# A nanobody interface on a Rieske domain-containing protein

The target was a Rieske domain-containing protein from Intrasporangiaceae, and the binder was a 118-residue nanobody, numbered sequentially along its chain rather than by an antibody scheme. All structures and binding outcomes described here were computed, and none was measured.

Target sequence: MASARVASARVAPDLVALCGLKHVPTRHGAAITVAGVPLALFRAGDRVWAVEDRNPYTGCGVAGGRMSRVGRTPVVVSPMYHLVFDLRTGACLNAVGLPQQRLRTVPVEVVADVVHIDVTALRADRAVAVGVSA

Starting design: QVQLQESGGGLVQPGGSLRLSCAASGSSFPIDIMGWYRQVPGKERELVATIFLDGDAMFADSARGRFTISRGNAKNTVYLQMNNLKPEDTAVYYCWSFSEEPNGLATWGQGTQVTVSS

Computed backbone of the complex, before any changes:
Amino acid sequence: MASARVASARVAPDLVALCGLKHVPTRHGAAITVAGVPLALFRAGDRVWAVEDRNPYTGCGVAGGRMSRVGRTPVVVSPMYHLVFDLRTGACLNAVGLPQQRLRTVPVEVVADVVHIDVTALRADRAVAVGVSA
Amino acid sequence: QVQLQESGGGLVQPGGSLRLSCAASGSSFPIDIMGWYRQVPGKERELVATIFLDGDAMFADSARGRFTISRGNAKNTVYLQMNNLKPEDTAVYYCWSFSEEPNGLATWGQGTQVTVSS
Repeated sequence: MASARVASARVAPDLVALCGLKHVPTRHGAAITVAGVPLALFRAGDRVWAVEDRNPYTGCGVAGGRMSRVGRTPVVVSPMYHLVFDLRTGACLNAVGLPQQRLRTVPVEVVADVVHIDVTALRADRAVAVGVSA
Repeated sequence: QVQLQESGGGLVQPGGSLRLSCAASGSSFPIDIMGWYRQVPGKERELVATIFLDGDAMFADSARGRFTISRGNAKNTVYLQMNNLKPEDTAVYYCWSFSEEPNGLATWGQGTQVTVSS
């Protein structure tokens, strides 16, 4: 993005405000449930990523994992088996010898220092809980 | 591209200790994630320990309490101190990290053999 204002102008009707940016920690994730789906939020600077809080190999949560980087790629290192997931794509970067599985990613936007998620991307058939007004 | 060189393996009696070293070269930036796998022939690789640039560490259950991991002064060197070694610790130990290429795939060194006589 060349302009700092472009992301704030693209508020879609399906976006739900979750929390202030400052409440997402930078060393590990923050767990939150949205429309019945457990999510983990991860932050580096003013960027946030959201993933389903379920390790595709183990079924356990990833929110307690350690956020880090591989070059410029934001990653989480899972708590139990130290699997390293690319937070942009969900790919496991060290799954050598395992079937490739992906951590489910969910689009996020930060608008005026508030984290928003596109609830239609969750593919849940549940109605969105009564929304939090920004 | 990142290149990894392990050293420090060998033969040791049960109850003994070894210190493995791994030096990473070819990185334009400090490497944030480094760690150790081990592999017994015919079995899947087992994660042993992972260390971050700030010295924070994670351990597999099999290593917790007997092994420690640390970074050297150069930050791209890591050490695995293995104490109270048991025959089941016999394996090839691989240092691992990631290349700086856009996809960031995992990479390993050639490994170092640790043999604990039963």

The starting design lay against a set of target strands and their adjoining loops. In its CDR2, Asp54 and Asp56 formed salt bridges with target Arg27 and Arg66, Thr50 hydrogen-bonded to target His82, and Phe52 and Met58 rested near target Val77. Asp32 and Ile33 of CDR1 met target Ser68, while Phe98 of CDR3 covered a hydrophobic patch formed by target Val70, Val84 and Leu93. Framework residues Tyr37, Leu47 and Trp108 extended the interface. Each variant was compared with the current lead, initially this design.

## The CDR2 and CDR3 loops

The first variant changed binder Phe52 to Tyr and Asp54 to Tyr, and it ranked far lower. No reliable pose emerged. Tyrosine cannot reproduce the charge pairing of Asp54 with target Arg27 and Arg66, and the added hydroxyl at position 52 may have fitted poorly beside target Val77.

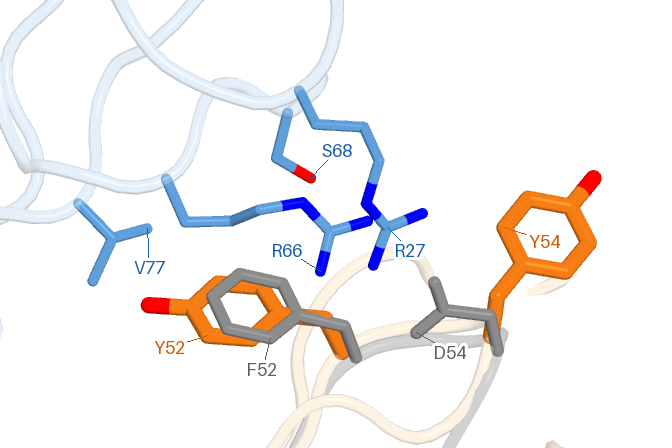
Phe52 to Tyr and Asp54 to Tyr are overlaid on the earlier pose, with old side chains in gray, new ones in orange, and target Arg27, Arg66, Ser68 and Val77 in blue. These views use one predicted model apiece and draw its polar contacts as dashes; the text counts only contacts that most of the models share.

Ser99 to Thr with Gly104 to Leu was predicted to improve binding, and this variant became the current lead. Glycine had only grazed the target, whereas Leu104 packed against target Val70, Thr73 and Leu93. Thr99 made no lasting contact, so burial of the leucine was the likelier source of the gain. CDR1 also resettled: Ile33 moved from target Ser68 to Val70, and Asp32 gained contact with target Val70 and a hydrogen bond to the Gly71 backbone.

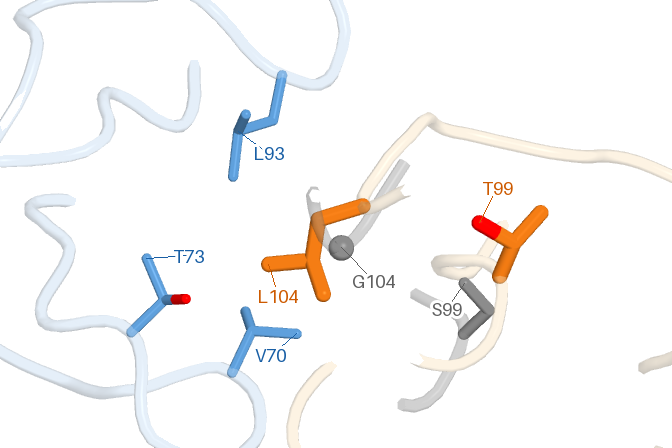
Gly104 to Leu and Ser99 to Thr are shown with target Val70, Thr73 and Leu93.

The calculation strongly disfavored Thr50 to Ile combined with Phe52 to Ile. The pair removed the hydroxyl that bonded to target His82 and the ring that lay on target Arg66, Ser68 and Val77. Losing both may have unsettled CDR2 in this background, but the pose was too uncertain to tell.

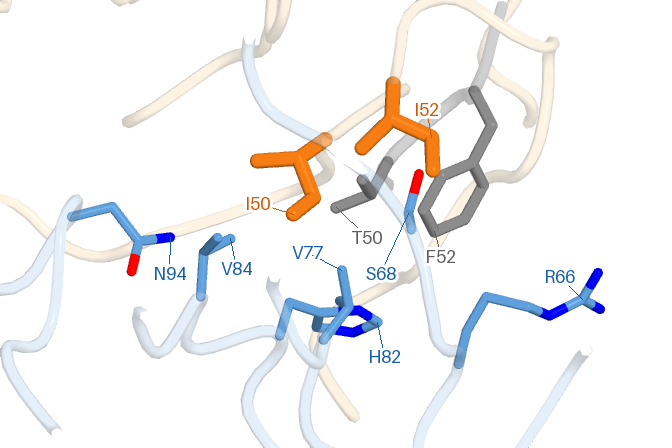
Phe52 to Ile and Thr50 to Ile appear with target Arg66, Ser68, Val77, His82, Val84 and Asn94.

## The loops around target Val70 and Arg66

Ile33 to Arg together with Ala106 to Tyr was expected to reduce affinity sharply. The binder shifted, and Arg33 hydrogen-bonded to target His82 instead of packing on Val70. Asp32 lost its hold on target Val70 and Gly71, while Tyr106 kept contact with target Asn94 but lacked the alanine's backbone bond to Leu93. A long, charged side chain plausibly suited the nonpolar site at position 33 poorly.

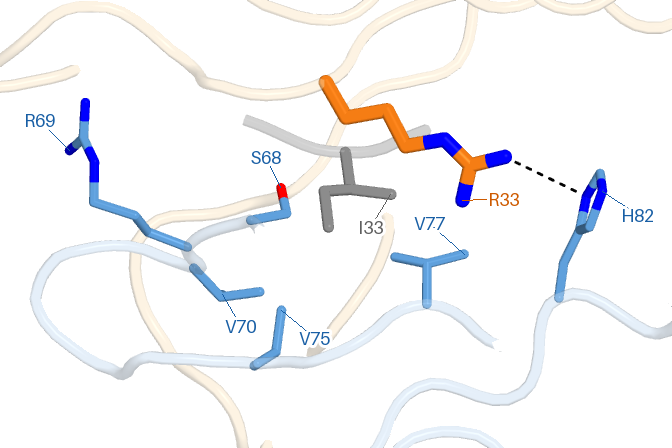
Ile33 to Arg is shown among target Ser68, Arg69, Val70, Val75, Val77 and His82.

A variant carrying Glu101 to Asp and Leu104 to Phe ranked lower. Phe104 still reached target Val70 but no longer Thr73 or Leu93, suggesting that a flat ring fitted the patch less well than leucine. Asp101 lost the glutamate's marginal contact with target Arg72 and Thr73. Binder Phe59 gained a backbone bond to target His82, but Asp32 and Ile33 came away from target Val70.

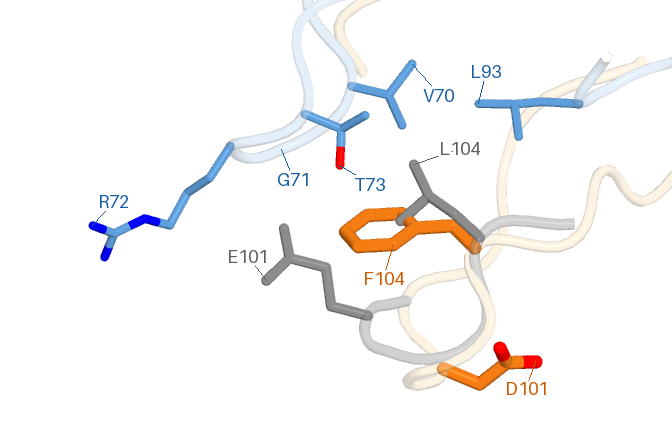
Leu104 to Phe and Glu101 to Asp are drawn with target Val70, Gly71, Arg72, Thr73 and Leu93.

Ile33 to Ala with Asp56 to Asn was predicted to impair binding severely, and the binder could not be placed with confidence. Alanine offered little surface to target Val70, and asparagine lacked the charge that paired with target Arg27 and Arg66. Either loss could have been responsible.

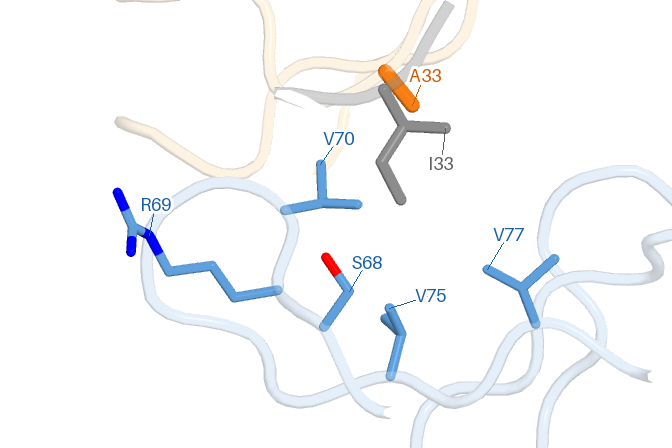
Ile33 to Ala is overlaid on the earlier pose near target Ser68, Arg69, Val70, Val75 and Val77.

Changing Asp54 to Trp and Asp56 to Gln was expected to hurt. The binder adopted a different pose, with Trp54 against target Met80 and Gln56 making no steady contact. With both carboxylates gone, CDR2 had presumably lost its anchor on the target arginines.

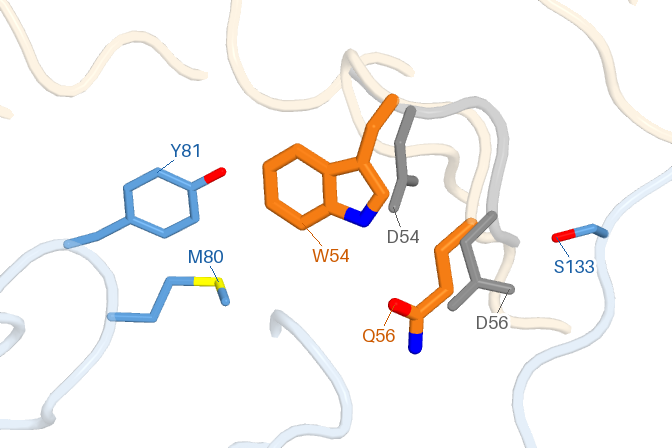
Asp54 to Trp and Asp56 to Gln are shown near target Met80, Tyr81 and Ser133, with the old binder laid onto the new pose.

Phe52 to Leu paired with Leu104 to Ile ranked far below the current lead. Leu52 retained target Arg66 but lost Ser68 and Val77, and Ile104 retained target Val70 and Thr73 but lost Leu93. CDR1 also let go of target Val70 and Gly71, although binder Trp96 gained contact with target Asn94. Side-chain shape appeared to matter, since both substitutions preserved hydrophobic character.

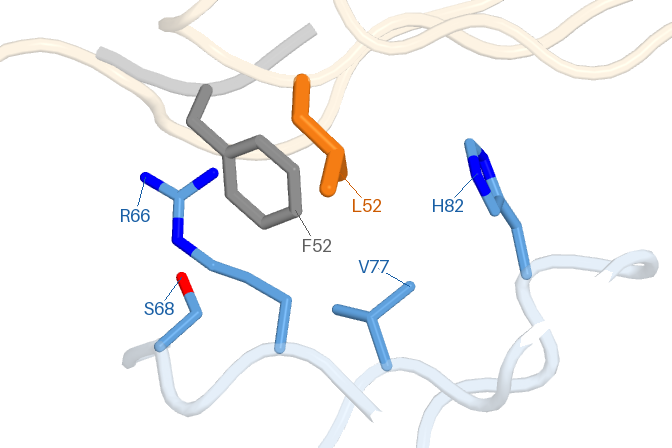
Phe52 to Leu is shown with target Arg66, Ser68, Val77 and His82.

## The central face and its CDR1 edge

Met58 to Ala with Phe98 to Ser was heavily disfavored by the calculation, which gave no dependable pose. Met58 had covered target Val77, Pro79 and His82, and Phe98 had covered target Val70, Val84, Leu93 and Asn94. The small replacements probably left too little nonpolar surface to bury.

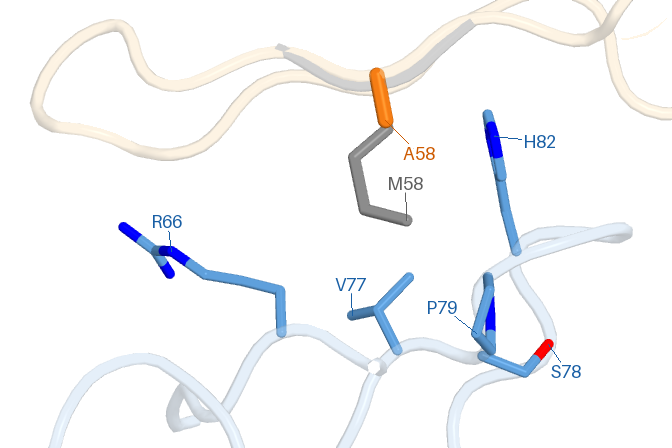
Met58 to Ala is overlaid on the earlier pose beside target Arg66, Val77, Ser78, Pro79 and His82.

Asp32 to Thr with Ala106 to Tyr left predicted binding essentially unchanged, and the current lead was retained. Thr32 bonded to the backbone of target Arg69, replacing the aspartate's salt bridge to that residue and its contacts with Val70 and Gly71. Tyr106 gave up the backbone bond to target Leu93 but reached target Val96. The tolerance of Tyr106 here suggested that Arg33 had been the greater liability in the earlier pairing.

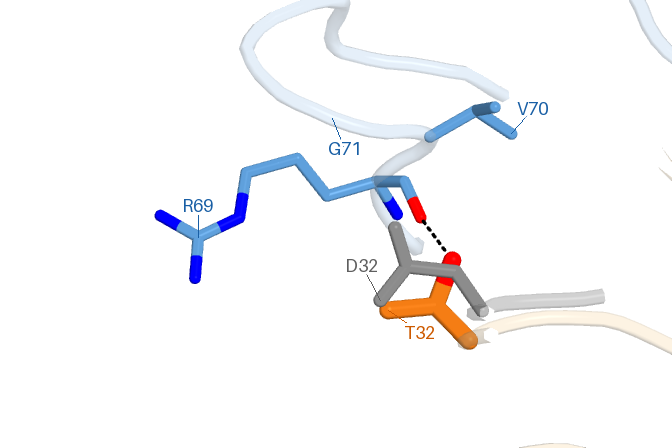
Asp32 to Thr is drawn with target Arg69, Val70 and Gly71.

A large loss of affinity was predicted for Thr50 to Ala with Phe59 to Leu. No convincing pose was found. Alanine supplied neither a hydrogen bond nor much bulk beside target His82. Phe59 had only brushed that histidine, so any cost of replacing it may have come through the shape of the binder itself.

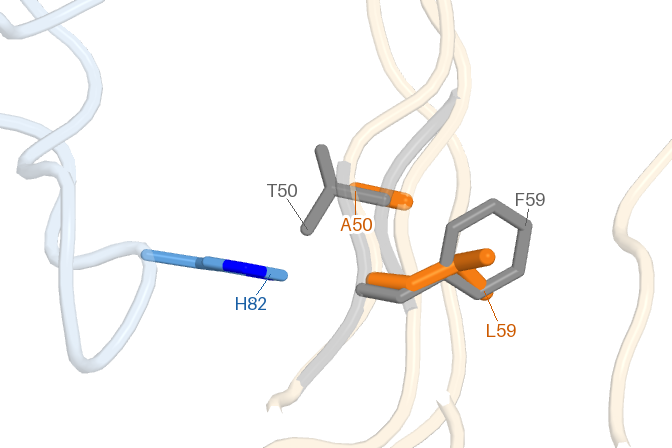
Thr50 to Ala and Phe59 to Leu are overlaid on the earlier pose next to target His82.

Phe52 to Ile combined with Phe98 to Leu ranked higher and became the current lead. Ile52 kept target Arg66 and Ser68 while losing Val77, and Leu98 kept target Val70, Val84 and Leu93 while losing Asn94. Binder Glu100 gained hydrogen bonds to target Thr73 and the Arg72 backbone, and Trp108 reached target Asn94. The smaller side chains may have let CDR3 settle closer, although neither substitution could be credited alone.

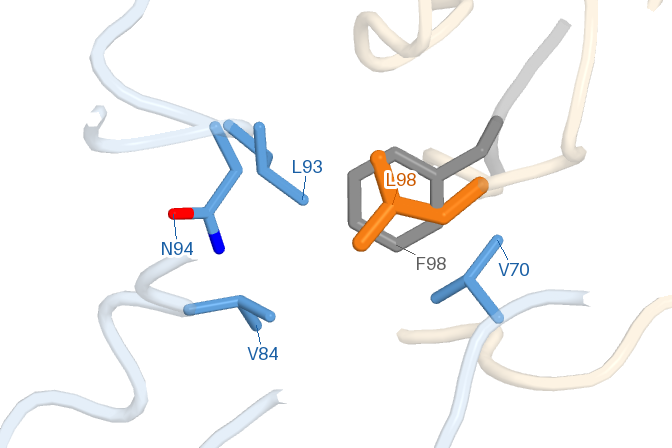
Phe98 to Leu is shown against target Val70, Val84, Leu93 and Asn94.

Thr50 to Ile with Leu105 to Ile was expected to enhance affinity, and both were carried into the current lead. Ile50 gave up the hydrogen bond to target His82 and only lightly touched His82, Val84 and Asn94. Ile105 lost contact with target Leu93, as did the backbone of binder Ala106. In the framework, Tyr37 bonded to target Asn94 and Glu44 met target Gly97. These exchanges did not clearly explain the gain. Ile50 and Ile52 had ranked far lower together when Phe98 and Leu105 were present, so their effect apparently depended on the surrounding residues.

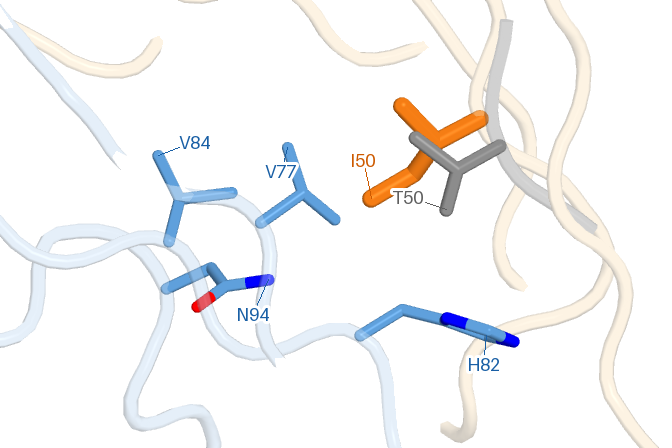
Thr50 to Ile appears with target Val77, His82, Val84 and Asn94.

## The CDR1 and CDR2 contacts

The variant with Asp54 to Asn and Phe59 to Leu fell far down the ranking and had no reliable pose. Asparagine preserved the size of Asp54 but not its charge, again pointing to the salt bridges with target Arg27 and Arg66. However, Phe59 now bonded to target His82 through its backbone, and its replacement could also have contributed.

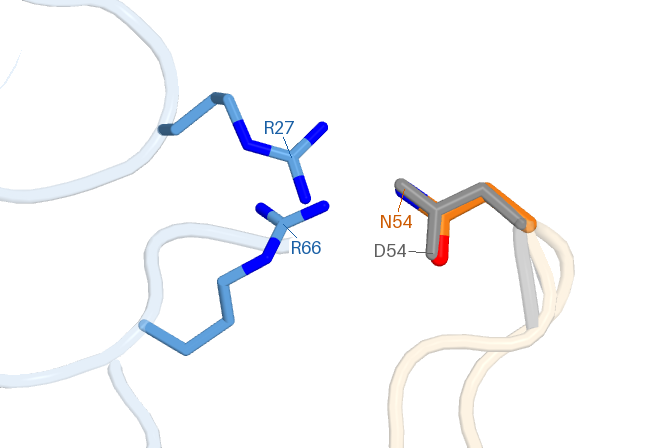
Asp54 to Asn is overlaid on the earlier pose with target Arg27 and Arg66.

Asp32 to His with Met58 to Gln was predicted to impair binding greatly, leaving the placement uncertain. Histidine could not reproduce the salt bridge to target Arg69. Glutamine, though similar in length to methionine, brought a polar amide to the site against target Arg66, Val77 and His82, where it may have been costly to bury.

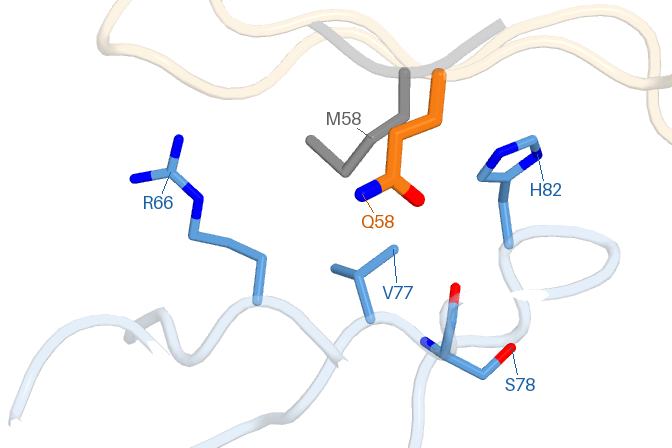
Met58 to Gln is shown with target Arg66, Val77, Ser78 and His82.

Asp32 to Trp and Leu104 to Phe were together expected to hurt badly, and no confident pose resulted. Both placed large rings near target Val70, where aspartate and leucine had fitted. Since threonine had been tolerated at position 32, crowding was a likelier explanation than loss of charge alone.

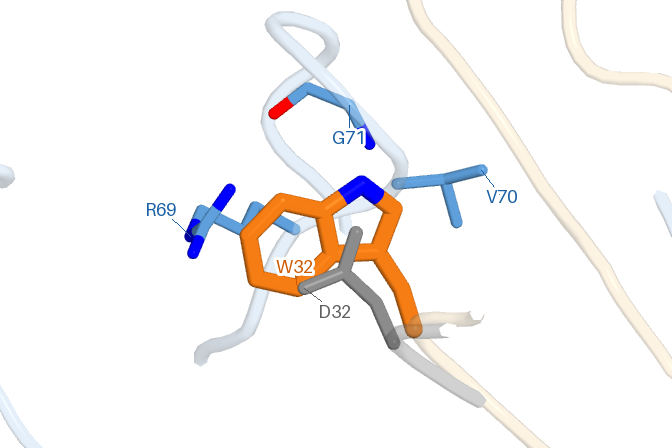
Asp32 to Trp is overlaid on the earlier pose beside target Arg69, Val70 and Gly71.

Ile33 to Gln with Ile50 to Thr ranked far lower, also without a settled pose. Gln33 replaced a nonpolar contact on target Val70 with a polar group. Thr50 had been present in earlier leads, which made Gln33 the more probable cause, though the two were not separated.

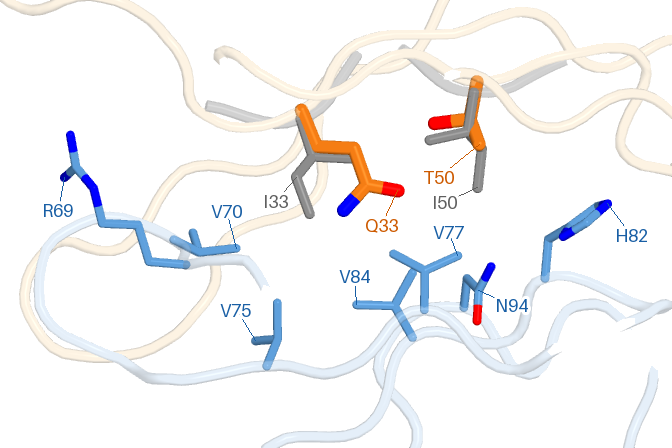
Ile33 to Gln and Ile50 to Thr are overlaid on the earlier pose with target Arg69, Val70, Val75, Val77, His82, Val84 and Asn94.

## The complete interface

The best design was the lead carrying Ile50, Ile52, Leu98, Thr99, Leu104 and Ile105. It ranked far higher than the starting design, and its interface was predicted with confidence.

Final design: QVQLQESGGGLVQPGGSLRLSCAASGSSFPIDIMGWYRQVPGKERELVAIIILDGDAMFADSARGRFTISRGNAKNTVYLQMNNLKPEDTAVYYCWSLTEEPNLIATWGQGTQVTVSS

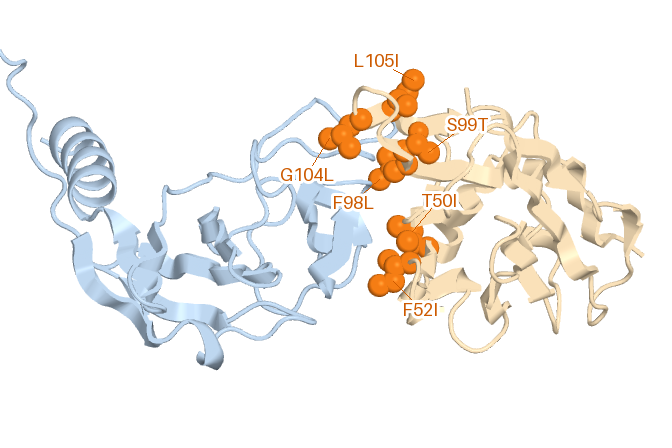
The final complex is shown with the target in pale blue, the binder in pale orange and the side chains that differ from the start as orange spheres.

The predictions favored a binder that paired acidic side chains with the target's arginines and covered its hydrophobic patch with aliphatic ones. Binder Asp54 and Asp56 met target Arg27 and Arg66, and every variant that neutralized either ranked lower. Ile33, Leu98 and Leu104 surrounded target Val70, with the leucines extending to target Leu93, while Met58 covered target Val77 and His82. At the edge, Asp32 and Glu100 supplied polar contacts to the target loop from Arg69 to Thr73. Isoleucine at binder positions 50 and 52 was favored only in certain combinations.

The calculation disfavored variants with polar or very small residues at binder positions 33 and 58, serine at 98, rings at 32 or 104, isoleucine at 104, or leucine in place of Phe52 or Phe59. Because every substitution was made in a pair, these preferences remained inferences, best supported where they recurred with different partners.